Scientist: The target is a PIN domain-containing protein from a Micrarchaeota archaeon: MKENYVLCDASSLISLTGACLDSVIDFFHDKFRVKFVVPQSVEYEAVARPLSLKTKIYCFSALRIQNLINKRAIEVVPESKDEKTKELMKQGNHIYHAAGKSLKLIQKGETEMLILSRELNIPSLLMDERTTRFLIESPITLKKHLEDEFHTHIMVNKKSLMSFSNRVKGMNVIRSTELVYTAYEEGFFSKFGSKESEAAEAALYRLKYAGCAVSFNELKEYSKMMK

The starting nanobody, numbered sequentially along its chain, is: EVQLAESGGGLVEPGGSLRLSCAASGRIEDFSRVGWGRQAPGKQRELVATIRRDGKINYVDSVKGRFTISRDNAKNTVYLQMNSLKPEDTAVYYCNARAWRLGPGLFDSWGQGTQVTVSS

Predicted complex (target, then binder):
């Protein structure tokens, strides 16, 4: 297991760099020897394609991610083949049922990350997507959330759940907010002195407004943890 | 998994002092944060004093100026000096260590607790 490696999706890197928190990547790389890696498809989506577009607003995060790659804080790795992706995605999208219909909860992008995590032996994924995290780490919690969302009983296909769970066993999902909060705990914001917790809270709010899929309730919980 | 063993609790008169000690089974500088929590009868456990790996110390307002947290990395021990004790400080005091690991993230370890009783 490559336990110091983190396999990153595009959206989490775009949000971090859009919030001007790219130095958090440097912080973990330099202080804790964390190896952040992206597949070629993520590098294309987050860097190469945005830089080729005429609309300049997309270049902000792309240039910052490119800088992280150029200085080797992020490494680009090969991507996996599509055939394994279709199979795993089908399994994941047949676990939960509402009123007899399967719920499609996992998309191609997330599934590709799970496949690559297994192939590269990298158990840790930087990914802001909550549903995929619950599916890997707490399927019972996901069932409850779906029952609350759909206001109905959610049936679980146990065979599909076991098959999917065996394929993702040992994986962990890290959200960008958790990375920033951990950086706070390790002194990343210490230069702000008595305003350290305020700076970290502001950074988490900035992350939300840069596009991170985090709720205001979640941000409130982080604020409590910082007091 | 680290094991935390508290000692130094007891019965004390108002205005008195106690010093709590916490012996860790592992290196305390490997934790992002160490500290003390307390749980009074009928209340939720609350952190009252913490010291981070980088040395930053925090206290809740109710103990500021009266409690002092310290650590001895060579002895893997965390201390809480409690002065000017009040009846409302009566609680079970728990040693706390917070670690971070890539993957699992932040997690807390707690000791078994030591009773502190300040007579009214």
């Amino acid at each position: 297991m490559k336990e110091n490696y983190v396999l990153c999706d595009a959206s989490s890197l775009i949000s971090l760099t859009g919030a001007c928190l790219d130095s958090v990547i440097d912080f973990f790389h330099d202080k804790f020897r964390v190896k952040f890696v992206v597949p070629q498809s993520v590098e294309y989506e987050a860097v190469a394609r945005p830089l080729s577009l005429k609309t300049k607003i997309y270049c902000f995060s792309a240039l910052r991610i490119q800088n992280l790659i150029n200085k080797r804080a992020i490494e680009v790795v090969p991507e996996s083949k599509d055939e394994k992706t279709k199979e795993l995605m089908k399994q994941g999208n047949h676990i939960y049922h509402a009123a007899g219909k399967s719920l499609k909860l996992i998309q191609k992008g997330e599934t590709e990350m799970l496949i690559l995590s297994r192939e590269l032996n990298i158990p840790s994924l930087l990914m802001d997507e909550r549903t995929t995290r619950f599916l890997i780490e707490s399927p019972i919690t996901l069932k409850k959330h779906l029952e609350d969302e759909f206001h109905t009983h959610i049936m679980v296909n146990k065979k599909s759940l076991m098959s999917f769970s065996n394929r993702v066993k040992g994986m962990n999902v890290i959200r960008s907010t958790e990375l920033v909060y951990t950086a706070y705990e390790e002194g990343f914001f210490s230069k702000f002195g008595s305003k350290e917790s305020e700076a970290a809270e502001a950074a988490l709010y900035r992350l939300k407004y840069a596009g991170c899929a985090v709720s205001f309730n979640e941000l409130k919980e982080y604020s409590k943890m910082m007091k | 998994e680290v094991q935390l063993a508290e000692s130094g609790g007891g019965l004390v008169e108002p205005g008195g002092s106690l010093r709590l000690s916490c012996a860790a089974s592992g290196r305390i500088e490997d934790f992002s944060r160490v500290g003390w929590g307390r749980q009074a009868p009928g209340k939720q456990r609350e952190l009252v004093a913490t010291i981070r790996r980088d040395g930053k110390i925090n206290y809740v307002d109710s103990v500021k100026g009266r409690f002092t947290i310290s650590r001895d990395n060579a002895k893997n021990t965390v201390y809480l000096q409690m002065n000017s004790l009040k009846p409302e400080d009566t609680a079970v005091y728990y040693c706390n260590a917070r670690a971070w690991r890539l993957g699992p993230g932040l997690f807390d370890s707690w000791g078994q607790g030591t009773q502190v009783t300040v007579s009214s």

Colleague: Every structure and effect on binding here is computed rather than measured.

Scientist: What do p.Leu106Ile and p.Phe107Val do in the binder's CDR3 loop?

Colleague: The modelled interface improves, and both are kept. The pose shifts: binder residue 106 leaves target Tyr181 and Glu185 for Ile174 and Glu178, while binder Ser32 gains a hydrogen bond to target Glu186. Binder residue 107 has no stable contact before or after, but either replacement could contribute.

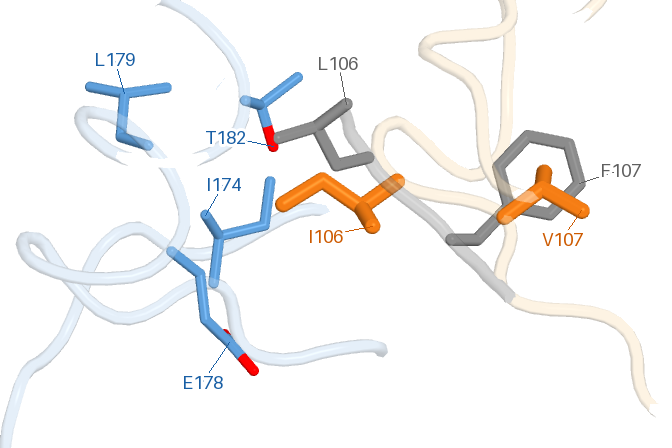
Replacements p.Leu106Ile and p.Phe107Val, old side chains gray and new orange, with target Ile174 and Glu178 in blue. Throughout, dashed lines are the polar contacts of just the one model drawn; some don't hold up in repeat predictions, and the text doesn't count them.

Scientist: On that background, what about p.Trp100Phe with p.Ile106Leu, both in CDR3?

Colleague: Predicted affinity decreases sharply. Binder Trp100 lies against target Val6, Phe28, Phe32, Val34, Ile174, Leu179 and Thr182, a mostly hydrophobic patch. The smaller phenylalanine keeps only Phe28, Phe32 and Thr182. Poorer coverage may matter, although the pose also moves, putting binder Leu106 against target Tyr181 and Thr182.

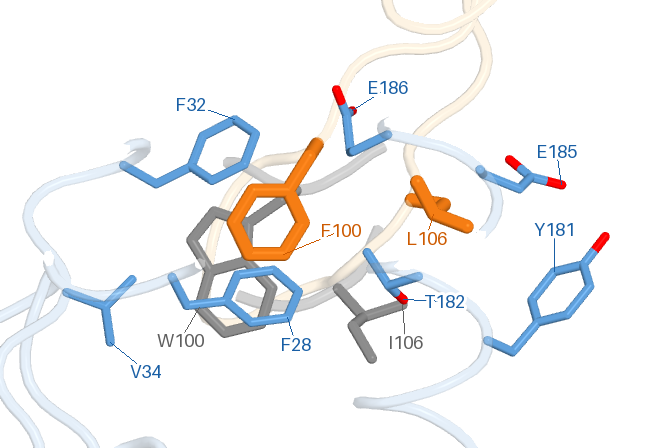
Replacements p.Trp100Phe and p.Ile106Leu with target Phe28, Phe32 and Tyr181.

Scientist: And p.Ile57Val in CDR2 with p.Ile106Lys?

Colleague: A large predicted loss. Binder Ile57 only grazes target Lys227, and neither new residue holds a contact. Charged lysine probably suits target Ile174 poorly, though its effect is not isolated.

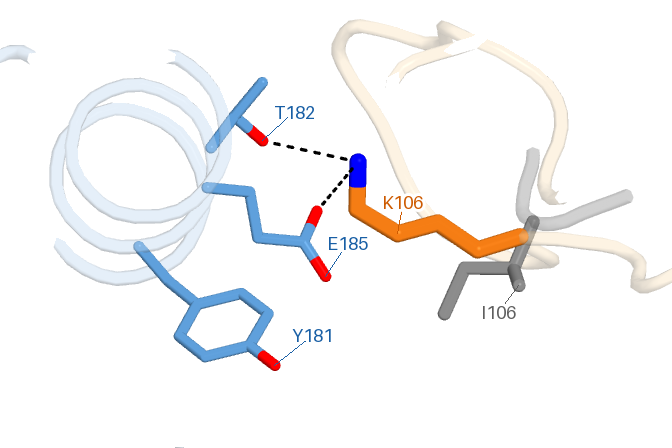
Replacement p.Ile106Lys with target Tyr181, Thr182 and Glu185.

Scientist: What does p.Ile106Val do alone?

Colleague: The modelled interface deteriorates greatly. Valine, one carbon smaller, gives up target Ile174 and Glu178 and merely brushes Tyr181. The binder shifts and its Ser32 loses target Glu186, suggesting that hydrophobicity without enough reach cannot hold this pose.

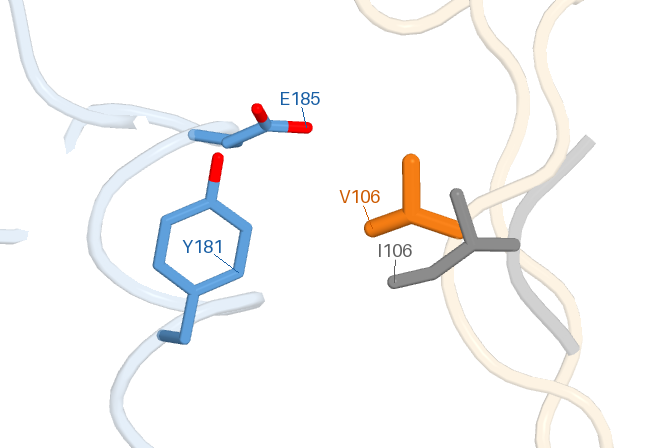
Replacement p.Ile106Val with target Tyr181 and Glu185.

Scientist: How about p.Ser32Asn in CDR1 with p.Trp100Phe?

Colleague: Predicted affinity decreases steeply. The binder cannot be placed reliably, so its new contacts are unknown. The replacements may disturb both the bond to target Glu186 and the hydrophobic packing.

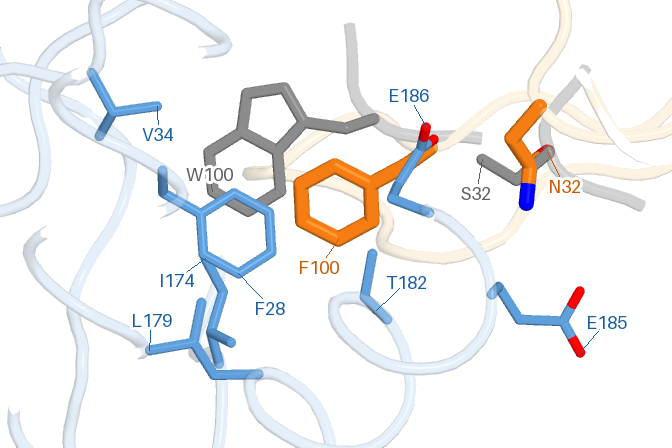
Replacements p.Ser32Asn and p.Trp100Phe with target Phe28, Ile174 and Glu186.

Scientist: What comes of p.Asn58Tyr and p.Tyr59Trp in CDR2?

Colleague: They bring a large predicted loss. Binder Asn58 rests on target Met225 and hydrogen-bonds to the Lys227 backbone, while binder Tyr59 skims target Lys224 and Met225. In the altered pose, neither bulkier replacement finds a lasting partner.

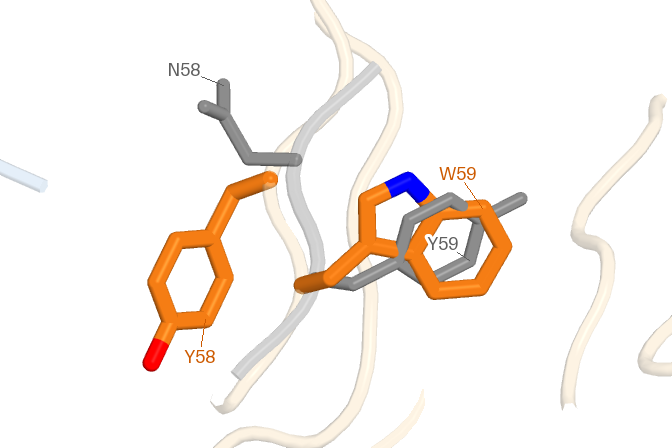
Replacements p.Asn58Tyr and p.Tyr59Trp, with no target residue close enough to draw.

Scientist: And p.Ser32His with p.Trp100Val?

Colleague: The modelled interface deteriorates severely, leaving no dependable pose. Histidine may crowd target Glu186, and valine is probably too small to span the patch that tryptophan covers.

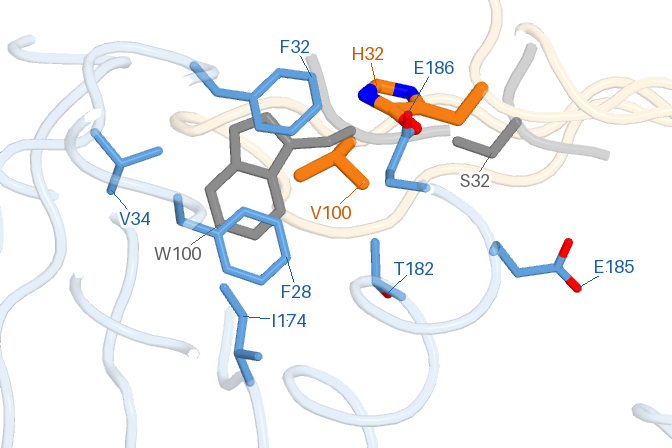
Replacements p.Ser32His and p.Trp100Val with target Phe28, Phe32 and Glu186.

Scientist: What about p.Ser32Lys by itself?

Colleague: Predicted affinity decreases greatly, and the pose is uncertain. Lysine could in principle pair with target Glu186, so serine's compact size and short hydrogen-bonding reach seem more useful here than opposite charge.

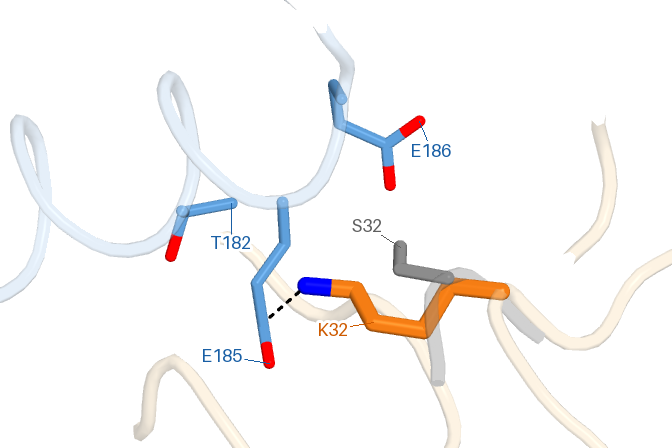
Replacement p.Ser32Lys with target Thr182, Glu185 and Glu186.

Scientist: What about p.Ala99Gly in CDR3?

Colleague: A predicted gain makes this the best design so far. Neither alanine nor glycine steadily touches the target. Binder Arg52 gains a hydrogen bond to the target's Glu185 backbone, while binder Asn58 loses its bond to target Lys227. Glycine may let the loop settle differently, but the contacts give no clear explanation.

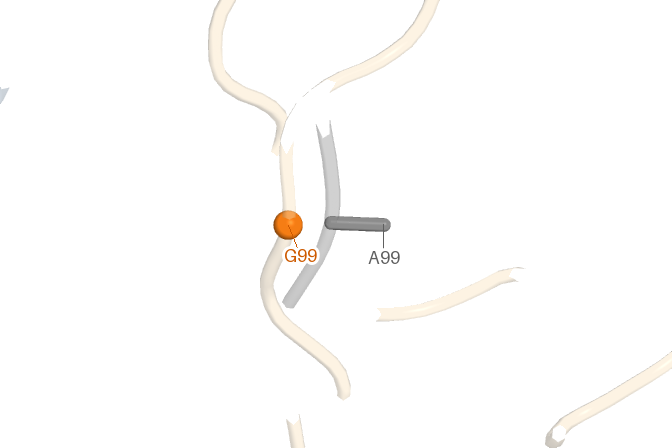
Replacement p.Ala99Gly, with no target residue close enough to draw.

Scientist: With that glycine kept, how do p.Pro104Glu and p.Ile106Leu in CDR3 fare?

Colleague: Predicted affinity is about unchanged, and neither is kept. Binder residue 104 trades a backbone hydrogen bond to target Asn172 for glancing contacts with Asn4 and Ser124. Binder Leu106 still reaches target Ile174, which may be why leucine is tolerated in this combination.

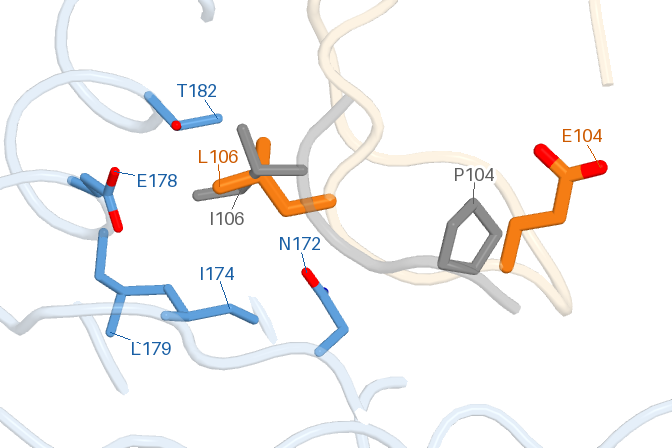
Replacements p.Pro104Glu and p.Ile106Leu with target Asn172, Ile174 and Thr182.

Scientist: And p.Ser32Asn paired with p.Ile106Leu?

Colleague: The predicted loss is large, with no trustworthy pose. Since the previous design tolerates leucine, suspicion falls on asparagine replacing the serine beside target Glu186, though this pair cannot prove it.

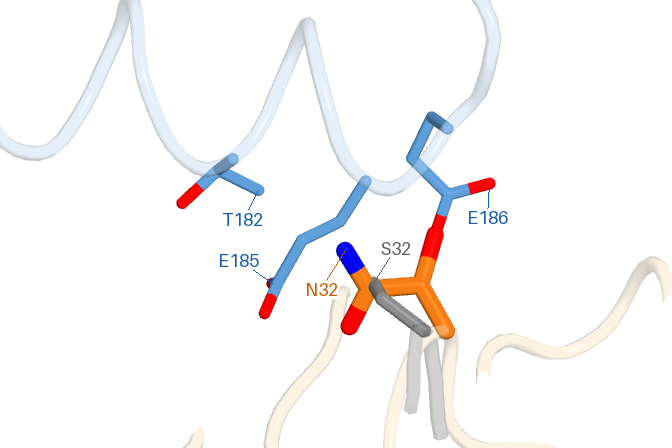
Replacement p.Ser32Asn with target Thr182, Glu185 and Glu186.

Scientist: What happens with p.Ser32Gly and p.Ile106Arg?

Colleague: The modelled interface deteriorates markedly. Glycine lacks the hydroxyl that bonds to target Glu186, and arginine abandons the packing against target Ile174 and Glu178. The pose shifts, plausibly because both footholds go together.

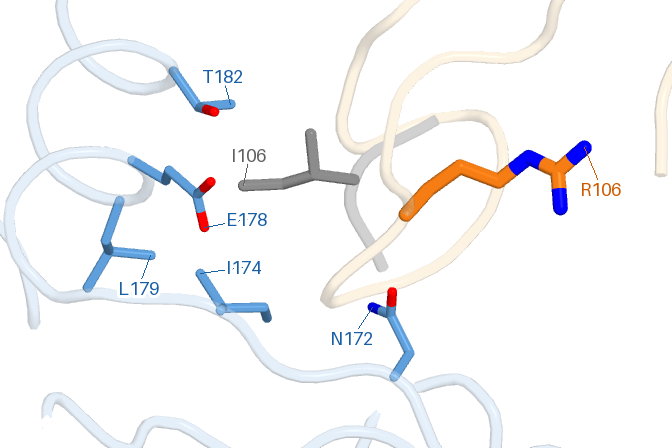
Replacement p.Ile106Arg with target Ile174 and Glu178.

Scientist: And p.Trp100Asn alone?

Colleague: Predicted affinity decreases drastically, and no reliable placement emerges. This isolates the tryptophan's importance: a small polar amide presumably cannot replace its broad ring against target Phe28, Val34 and Leu179.

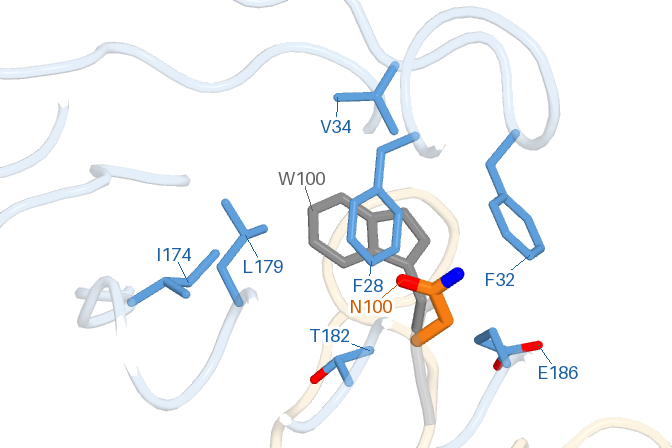
Replacement p.Trp100Asn with target Phe28, Val34 and Leu179.

Scientist: What do p.Arg101Leu and p.Pro104Arg do in CDR3?

Colleague: Predicted affinity increases, and both join the best design so far. Binder residue 101 has no regular partner either way. Binder residue 104 loses its backbone bond to target Asn172 and only brushes it and Ser124, but the backbones of binder Gly103 and Gly105 now bond to that asparagine. Binder Arg53 also escapes the like charge of target Lys31, while binder Trp100 loses target Phe32. The benefit may be indirect, and neither replacement can take sole credit.

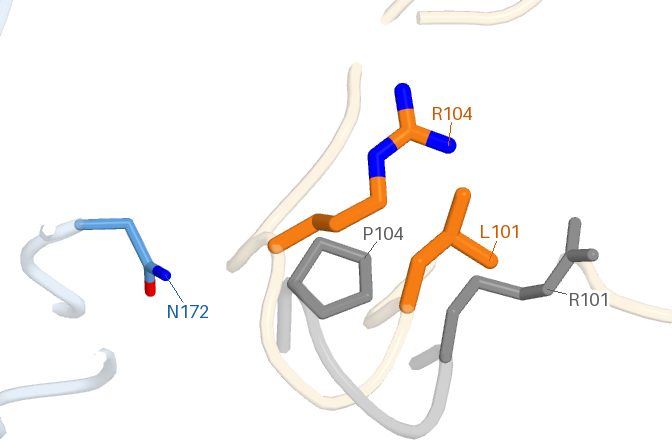
Replacements p.Arg101Leu and p.Pro104Arg with target Asn172.

Scientist: From there, how about p.Arg33Asn in CDR1 and p.Arg52Tyr in CDR2?

Colleague: A large predicted loss follows, with the pose unresolved. Binder Arg33 forms a salt bridge with target Glu185, and binder Arg52 pairs with target Glu196 and bonds to the Tyr184 and Glu185 backbone. Removing both positive charges probably leaves this acidic surface poorly matched.

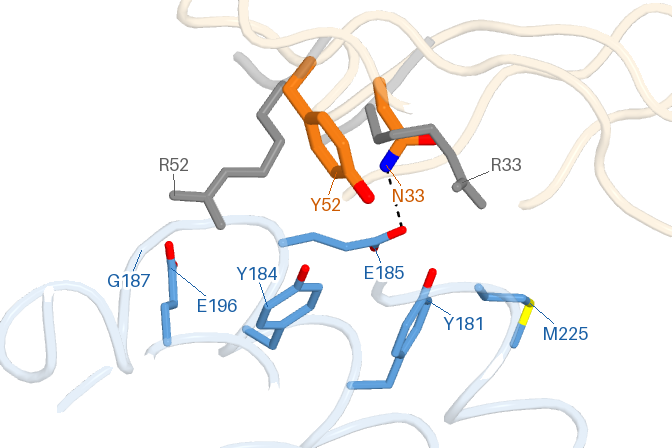
Replacements p.Arg33Asn and p.Arg52Tyr with target Tyr184, Glu185 and Glu196.

Scientist: And p.Arg33Ala with p.Lys56Arg, the latter in CDR2?

Colleague: The modelled interface deteriorates substantially. Binder Arg56 preserves lysine's salt bridge to target Glu196, whereas binder Ala33 hardly reaches target Glu185. That missing bridge is the likelier cause, although some CDR3 contacts disappear too.

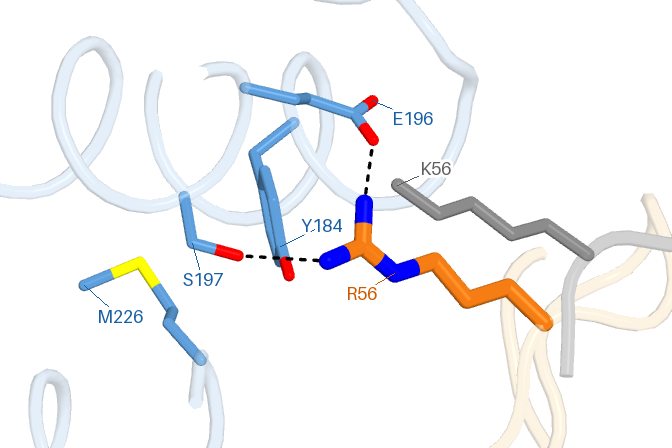
Replacement p.Lys56Arg with target Tyr184 and Glu196.

Scientist: What about p.Trp100Leu with p.Gly105Leu in CDR3?

Colleague: Predicted affinity decreases sharply. The binder repositions, its Leu100 meeting target Phe28 and Phe32 and its Leu105 taking over target Val6, Val34 and Ile174. The loop's backbone bonds to target Glu3 and Asn172 vanish. Two leucines apparently cannot make up for the tryptophan and those bonds.

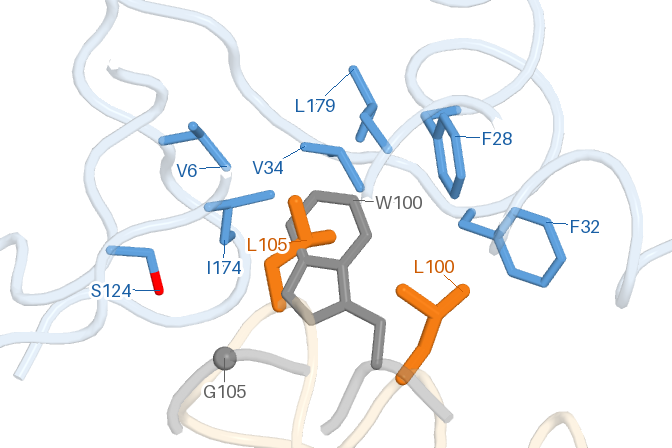
Replacements p.Trp100Leu and p.Gly105Leu with target Val6, Phe28, Phe32 and Ile174.

Scientist: Which design is best overall?

Colleague: The one carrying p.Ala99Gly, p.Arg101Leu, p.Pro104Arg, p.Leu106Ile and p.Phe107Val, with a confidently modelled interface and a large predicted gain over the start: EVQLAESGGGLVEPGGSLRLSCAASGRIEDFSRVGWGRQAPGKQRELVATIRRDGKINYVDSVKGRFTISRDNAKNTVYLQMNSLKPEDTAVYYCNARGWLLGRGIVDSWGQGTQVTVSS

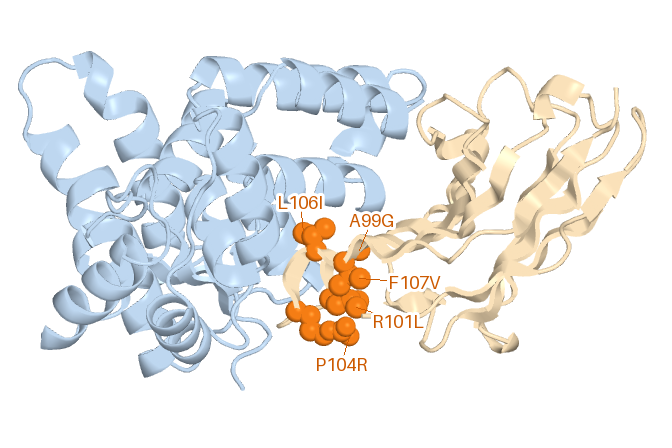
The final complex, target pale blue and binder pale orange, with changed side chains as orange spheres.

Scientist: What does this target want from a binder?

Colleague: The predictions favor a large aromatic side chain, tryptophan, at binder position 100 to cover the hydrophobic patch. Binder position 106 does best with an aliphatic side chain that reaches target Ile174: isoleucine, or leucine in one context. Facing the target's Glu185, Glu186 and Glu196, they favor the binder's small, hydrogen-bonding Ser32 and positive charges at 33, 52, 53, 56 and 98, though none of these charges is tested alone. Binder Gly103 and Gly105 add backbone bonds to target Asn172.

They disfavor shrinking binder Trp100, enlarging Ser32, placing valine or a positive charge at 106, stripping the arginines from the acidic surface, or enlarging 58 and 59 together. Every predicted gain includes a replacement at a CDR3 position without steady contact, suggesting room to tune the loop around its anchors.